Researcher: What surface of the target, an EVE domain-containing protein from Bacillus, does the binder cover?

Modeller: Mainly a short helical stretch rich in aromatic side chains, along with the neighbouring strand and loops. All structures and binding outcomes here are computed, not measured.

Researcher: The target sequence is: MPKAYLVNTNKSQNPLNEAEMLEEQKVAAYYSPWKYLINHIEANDMVFLYSNGNGIIARGIGSGIIEKAGEEDLEHFMPLLQFEKLEEPLPPSGIVQLAQGVTDENYKIKWNQTLIHLQGFIGEEIWRYITKNNL

The starting design, a 93-residue helical minibinder, is: DEELFDEFLGVASQYQRIVMALDLFKKSGNTDKETEKFLLEKAIEYADKFIEITDKVMAEGKSPYGLTEEILEEMKSEAAKYKAYAEEKLKEV

Backbone model:
């Protein structure tokens, strides 16, 4: 079963990076060592772009193709397939509620990470919800 | 393990800040030798700290953020090259 990831765009660090991910339909991370988090994503994994203060703003399927850009490969990125920008963000509370609905009421997400791993069945629940409600 | 992962996060983020600072220094066209020396010295210091904490995590068989041993080795290898680069540049300042 494919895995799922919430990937923080780190908008507060550089808002141009988030805009570029949306425009180019990719997931990216910048500068060592955190750029290497992109290398963890595999083909067919579900990827949710997370914007601090807003929630999930876009989703796609990992292409599995790891590309590098910028001087000294300062950016690592992966093109996303089936890319969709959400009309309205799915807020953190909604993400937690969906995860708890398929796990238990004590399930918690540790939001202080650039890349958050979710089990595939949790990702599928979030994916289905977004398809029905946020596109 | 939570303490170890918090330490890893802190050290890695501090290392990233120096990598970014040197990149921005170069892109700004700044030629101040004292600033360059300071940033290069910090790059060496923080690359070493990152290598050290990464070695500790790997020696304990841990996987912060789900990072595989292969990815951790790649991060460490790059940090070692970055340190060597900073050491060479420091000779020119």
């Amino acid at each position: 079963m494919p895995k799922a990831y919430l990937v923080n765009t780190n908008k507060s660090q550089n808002p141009l990076n988030e805009a570029e991910m949306l425009e180019e339909q990719k997931v990216a991370a910048y500068y060592s060592p955190w750029k290497y988090l992109i290398n963890h994503i595999e083909a067919n994994d579900m990827v949710f772009l997370y914007s601090n203060g807003n929630g999930i703003i876009a989703r796609g399927i990992g292409s599995g193709i790891i590309e590098k850009a910028g001087e000294e490969d300062l950016e690592h990125f992966m093109p996303l397939l089936q890319f969709e920008k959400l009309e309205e963000p799915l807020p953190p509370s909604g993400i937690v509620q969906l995860a708890q609905g398929v796990t238990d009421e004590n399930y918690k997400i540790k939001w202080n990470q650039t890349l958050i791993h979710l089990q595939g069945f949790i990702g599928e629940e979030i994916w289905r919800y977004i398809t029905k409600n946020n596109l | 393990d939570e303490e170890l992962f918090d330490e890893f996060l802190g050290v890695a983020s501090q290392y990233q800040r120096i990598v970014m600072a040197l990149d921005l220094f170069k892109k700004s066209g700044n030629t101040d030798k004292e600033t360059e020396k300071f940033l290069l010295e910090k790059a060496i210091e923080y690359a070493d700290k990152f290598i050290e904490i990464t070695d500790k995590v790997m020696a304990e068989g841990k996987s912060p953020y789900g990072l595989t041993e292969e990815i951790l080795e790649e991060m460490k290898s790059e940090a070692a090259k970055y340190k060597a680069y900073a050491e060479e540049k420091l000779k020119e300042v």

The first round is p.Glu78Phe, in binder helix 3. The glutamate hydrogen-bonds to target Ser32 and Tyr36 and forms a salt bridge with Lys35. Is the mutation beneficial, detrimental or neutral?

Modeller: Detrimental, in the prediction, and the binder has no reliable placement. A phenyl ring cannot replace those polar bonds, which probably explains the loss.

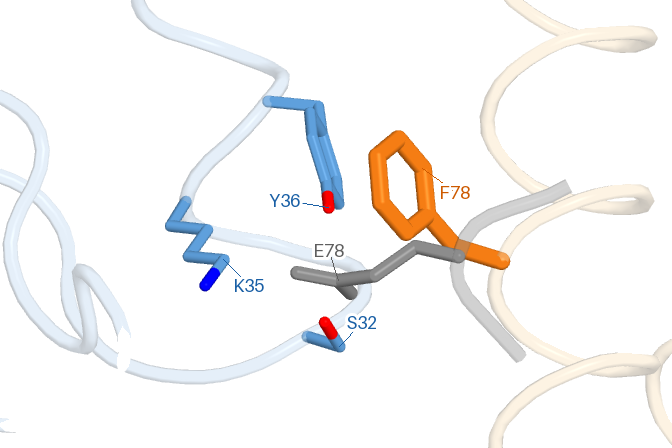
Binder p.Glu78Phe near target Ser32, Lys35 and Tyr36, with the old side chain gray, the new one orange and target residues blue. Each close-up shows one of several predicted models, with close polar atoms joined by dashes; the discussion ignores those that don't recur across predictions.

Researcher: Next, p.Gln16Asn with p.Ile71Met. Gln16, in helix 1, hydrogen-bonds to the target's Tyr30 backbone and lies along Tyr31 through Trp34. Ile71, in helix 3, touches target Asn39 and His40. Does affinity go up or down?

Modeller: Far down, as modelled, with the docking uncertain. Shorter reach at 16 or a floppier chain at 71 might be responsible; the pair cannot be separated.

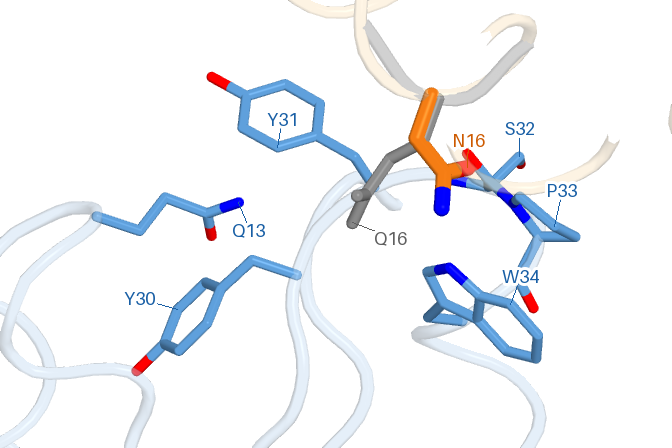
Binder p.Gln16Asn, laid onto the parent's pose, near target Tyr30 through Trp34.

Researcher: In helix 1, Asp23 hydrogen-bonds to target Tyr31 and sits near the like charge of target Glu71. Does p.Asp23Glu weaken or strengthen binding?

Modeller: It greatly weakens predicted binding, and no dependable pose emerges. The longer acid may lose the hydrogen bond while carrying its charge closer to that glutamate.

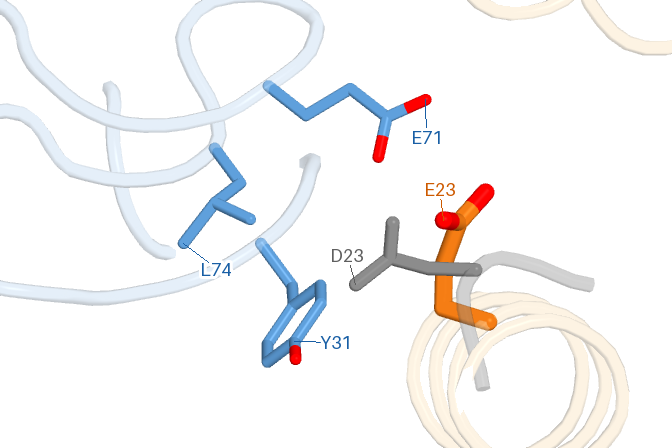
Binder p.Asp23Glu near target Tyr31, Glu71 and Leu74.

Researcher: Now p.Gly66Leu joins p.Glu78Phe. Gly66, in a binder loop, makes a backbone hydrogen bond to target His40, and Glu78 has its polar contacts. Which label fits?

Modeller: Strongly detrimental, computationally, with the placement unresolved. The phenylalanine is already unfavorable alone, and leucine may add crowding in the loop.

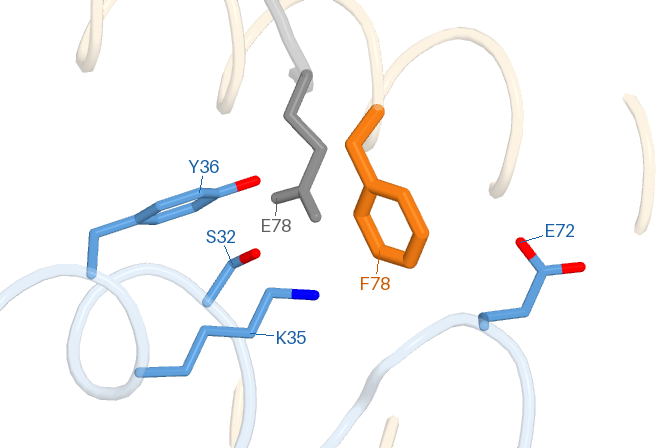
Binder p.Glu78Phe near target Ser32, Lys35 and Tyr36.

Researcher: Take p.Ala12Met, p.Ser13Val and p.Glu74Trp. In helix 1, Ala12 rests against target Trp34 and Ser13 hydrogen-bonds to it; in helix 3, Glu74 lies against target Tyr36. Up or down?

Modeller: Expected affinity falls steeply, and the complex is poorly defined. Extra bulk against both target rings is a plausible cause, though no single mutation can be blamed.

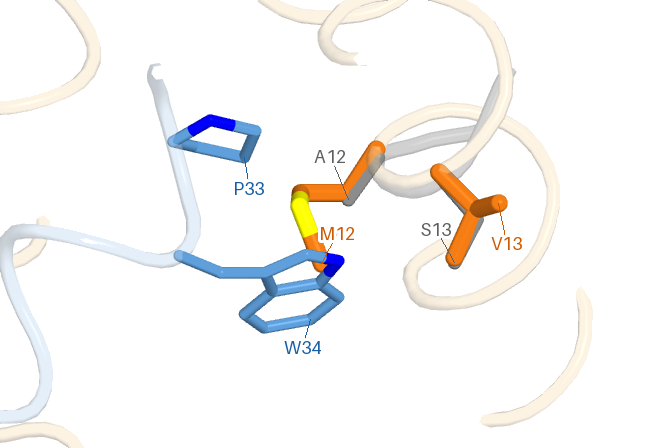
Binder p.Ala12Met and p.Ser13Val, laid onto the parent's pose, near target Pro33 and Trp34.

Researcher: What about p.Ala12Phe alone, replacing that methyl against target Trp34? Weaker or stronger?

Modeller: Much weaker, by prediction, without a trustworthy pose. The helix probably lies too close to the tryptophan to admit another ring.

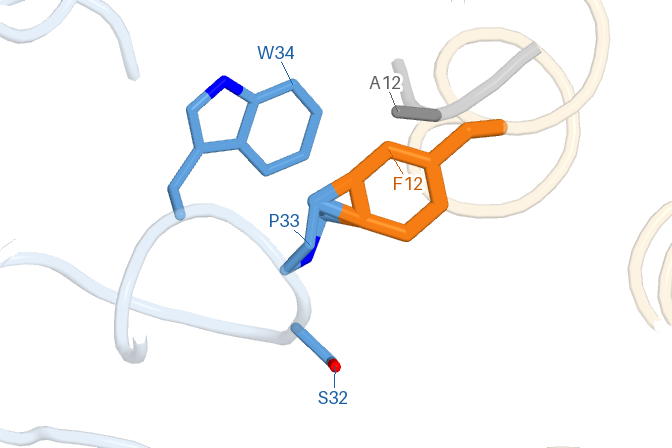
Binder p.Ala12Phe near target Ser32, Pro33 and Trp34.

Researcher: Tyr85, in binder helix 3, has no consistent target contact. How would you label p.Tyr85Lys?

Modeller: Beneficial, as modelled. The lysine forms a salt bridge with target Glu72, so its long, positive side chain seems to recruit an acid at the edge of the site. This design becomes the parent.

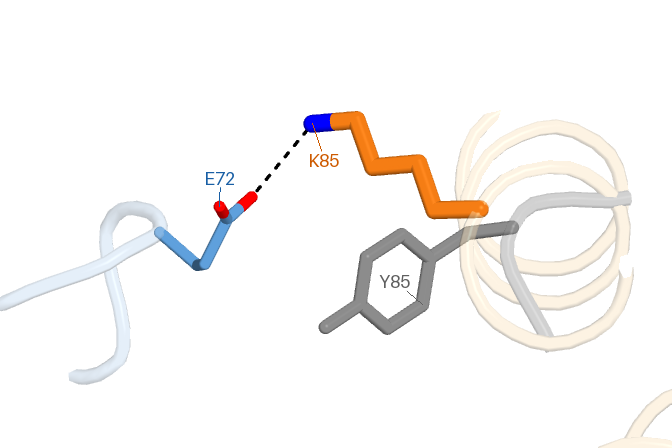
Binder p.Tyr85Lys near target Glu72.

Researcher: Does p.Asp23Arg, replacing the aspartate bonded to target Tyr31 and close to target Glu71, push affinity up or down?

Modeller: Neither, the prediction suggests, so the parent stays. Arginine touches target Leu74 but gives up the Tyr31 bond, and binder Phe8 slides from target Trp34 to Pro33. Relief from charge repulsion may offset the lost contacts.

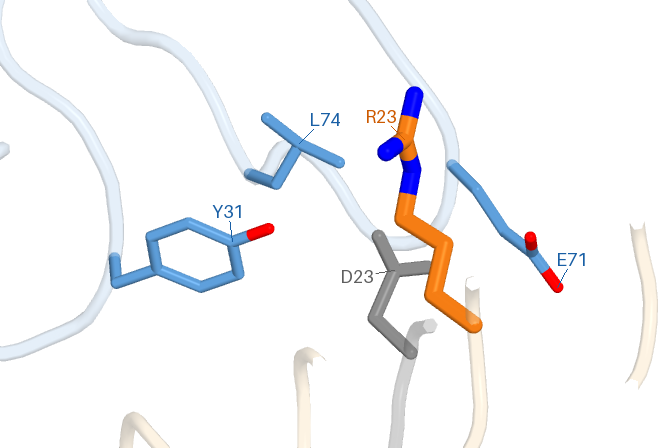
Binder p.Asp23Arg near target Tyr31, Glu71 and Leu74.

Researcher: Does p.Gly66Ala, at the loop residue bonded to target His40, weaken or strengthen binding?

Modeller: Neither; predicted binding holds about steady, and the mutation is not kept. The hydrogen bond survives, presumably because it uses the backbone and a methyl is small enough to fit.

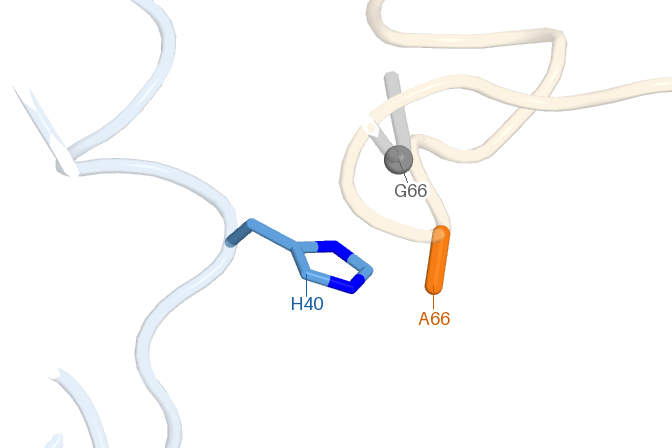
Binder p.Gly66Ala near target His40.

Researcher: Choose a label for p.Glu74Phe, where the binder's glutamate lies against target Tyr36.

Modeller: Detrimental, in the model. Phenylalanine still touches Tyr36, and salt bridges appear elsewhere, but binder Phe8 and Ser13 lose target Trp34, and Gln16 loses target Tyr31. The ring may unsettle helix 1 from across the interface.

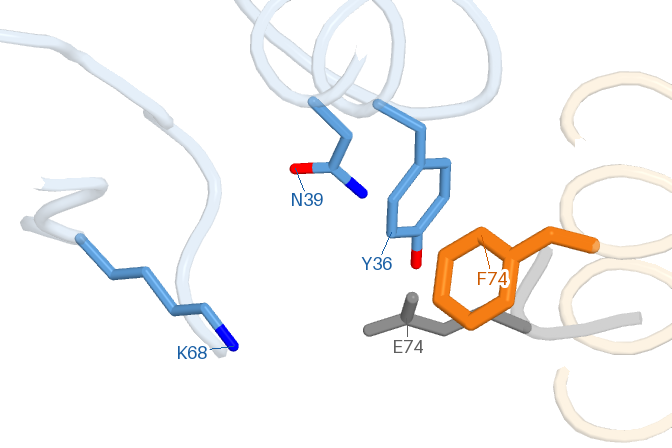
Binder p.Glu74Phe near target Tyr36, Asn39 and Lys68.

Researcher: Next are p.Val19Ile and p.Met20Phe, in helix 1. Both old residues touch target Tyr31, and Met20 also reaches target Gln13. Up or down?

Modeller: Down, as computed. Isoleucine keeps Tyr31, but phenylalanine holds only Gln13. The binder shifts, and its Phe8 and Ser13 leave target Trp34. Together, the larger residues may fit poorly around the tyrosine.

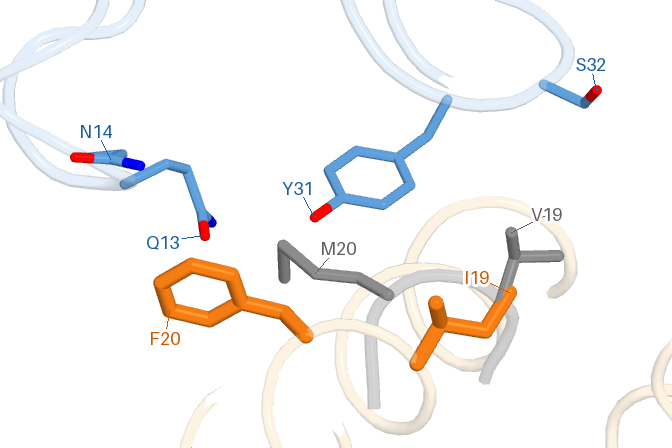
Binder p.Val19Ile and p.Met20Phe near target Gln13, Asn14 and Tyr31.

Researcher: Consider p.Ala12Ser, p.Glu69Lys and p.Glu78His. Ala12 meets target Trp34, Glu69 in helix 3 has no lasting target contact, and Glu78 bonds to target Ser32, Lys35 and Tyr36. Weaker or stronger?

Modeller: Predicted binding is far weaker, and the arrangement uncertain. Losing the acid at 78 is one suspect, given the phenylalanine result, but the other mutations could contribute.

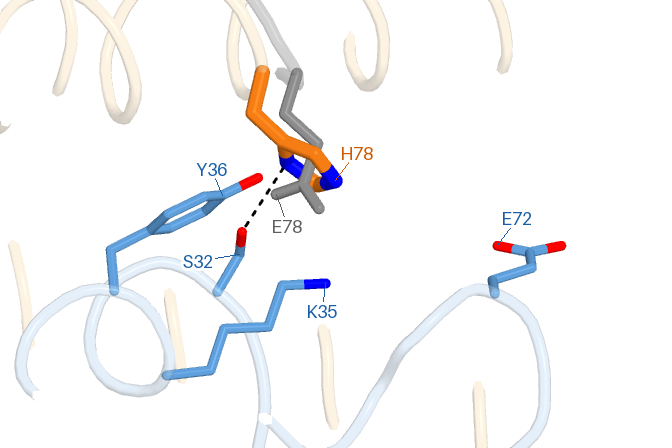
Binder p.Glu78His near target Ser32, Lys35 and Tyr36.

Researcher: Now p.Asp23Lys, p.Tyr65His and p.Ile71Gln. Asp23 bonds to target Tyr31, the loop residue Tyr65 touches target Trp34 and Gln113, and Ile71 meets target Asn39 and His40. Your label?

Modeller: Severely detrimental, by prediction, with no settled docking. Since arginine is tolerated at 23, positive charge alone seems an unlikely cause. Lost hydrophobic surface at 65 and 71 may matter more.

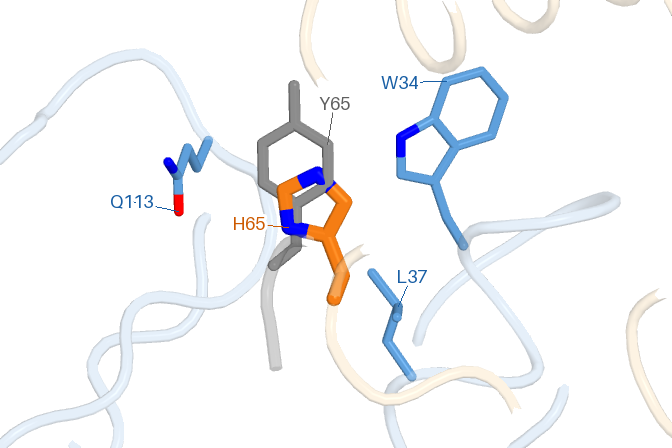
Binder p.Tyr65His near target Trp34, Leu37 and Gln113.

Researcher: How about p.Gln16Leu with p.Glu78Asp? Gln16 bonds to the target's Tyr30 backbone, and Glu78 to target Ser32, Lys35 and Tyr36. Up or down?

Modeller: Sharply down, as modelled, and the pose is unreliable. Aspartate keeps the charge but may fall short of its partners, while branched leucine may suit position 16 poorly.

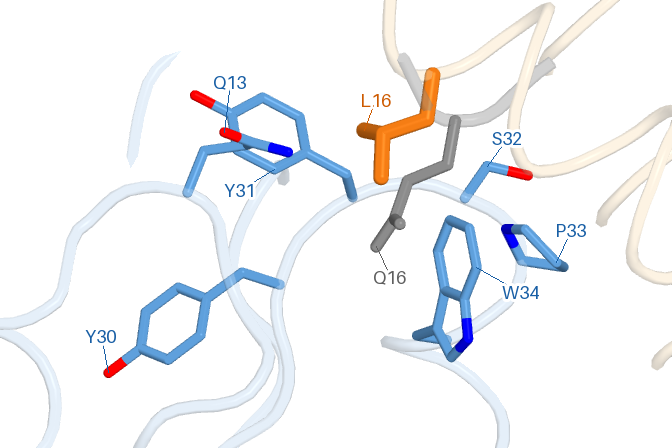
Binder p.Gln16Leu near target Tyr30 through Trp34.

Researcher: Then p.Phe8Trp with p.Met75Val. Phe8, in helix 1, touches target Trp34; Met75, in helix 3, touches target Pro33 and Tyr36. Do they weaken or strengthen binding?

Modeller: They greatly strengthen predicted binding, giving a new parent. Tryptophan spans Pro33 and Trp34, and valine keeps both of methionine's partners. Binder Ala12 gains Pro33, Leu67 gains Tyr36, and the Tyr65 backbone bonds to target His40, although Ser13 and Gln16 lose their hydrogen bonds. A broader ring and a more compact residue may together seat the binder more snugly.

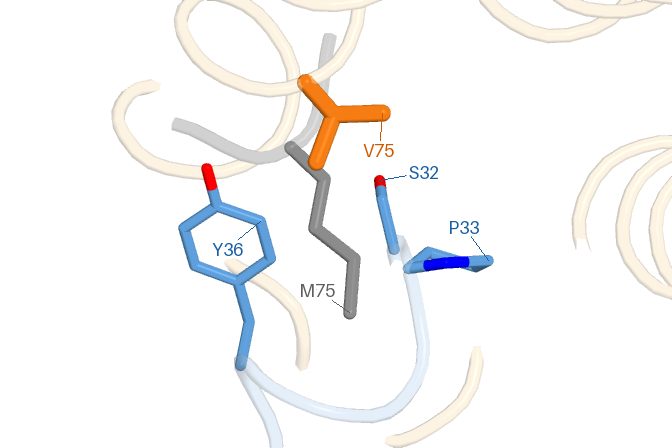
Binder p.Met75Val near target Ser32, Pro33 and Tyr36.

Researcher: In helix 1, take p.Leu9Thr, p.Gln16Ser and p.Val19Met. Leu9 touches target Trp34, Gln16 now rests against Tyr31 and Trp34, and Val19 grazes Tyr31. Which label?

Modeller: Beneficial, in the prediction, so all three enter the parent. Yet the new residues only brush the target: Thr9 at Trp34, Ser16 along Tyr30 through Trp34, and Met19 at Tyr31. Binder Asp23 gains target Leu74, while Val75 loses target Pro33. These contacts do not explain the improvement.

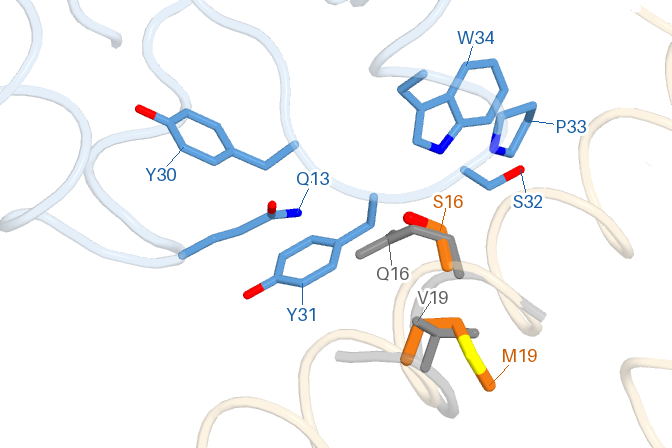
Binder p.Gln16Ser and p.Val19Met near target Tyr30 through Trp34.

Researcher: And p.Tyr15Leu with p.Phe50Tyr? Tyr15, in helix 1, skims target Ser32, and Phe50, in helix 2, sits against target Pro33. Up or down?

Modeller: Far down, as computed. Leucine has no stable target contact, tyrosine only grazes Ser32 and Pro33, and binder Trp8 loses target Trp34. The added hydroxyl, the missing ring at 15, or both may spoil the fit around the proline.

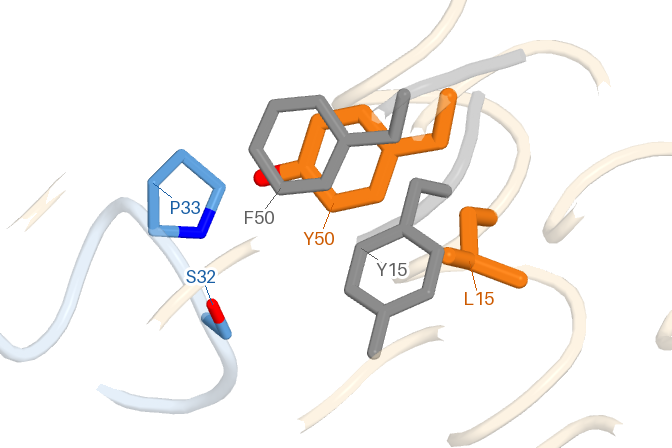
Binder p.Tyr15Leu and p.Phe50Tyr near target Ser32 and Pro33.

Researcher: Which design is best overall?

Modeller: The one carrying p.Phe8Trp, p.Leu9Thr, p.Gln16Ser, p.Val19Met, p.Met75Val and p.Tyr85Lys. It is predicted to bind far better than the start, with a confidently modelled interface.

Its sequence is: DEELFDEWTGVASQYSRIMMALDLFKKSGNTDKETEKFLLEKAIEYADKFIEITDKVMAEGKSPYGLTEEILEEVKSEAAKYKAKAEEKLKEV

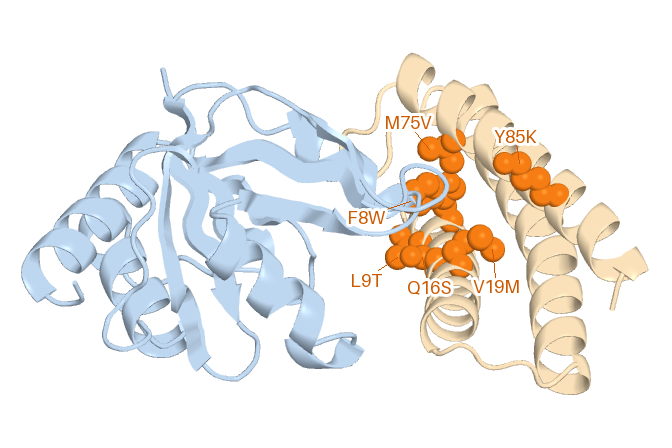
The whole final complex, with the target pale blue, the binder pale orange and side chains that differ from the start as orange spheres.

Researcher: So what does this target want from a binder?

Modeller: The predictions favor close nonpolar cover of target Pro33 and Trp34, supplied by binder Trp8, a small Ala12, Phe50 and Tyr65. Against target Tyr36, they favor aliphatic Leu67, Ile71 and Val75 alongside Glu74. The support for Trp8 and Val75 comes only as a pair.

Around that core, they favor binder Glu78 reaching target Ser32, Lys35 and Tyr36, and binder Lys85 pairing with target Glu72. Binder Met20 and Asp23 hold target Tyr31, though arginine also serves at 23, and binder Lys26 pairs with target Glu71. Position 66 accepts glycine or alanine, and 16 accepts serine in the combination tried.

They disfavor phenylalanine at binder positions 12, 74 and 78, glutamate at 23, and the paired enlargement of 19 and 20. Although the target surface is aromatic, adding a ring opposite it usually lowers predicted affinity.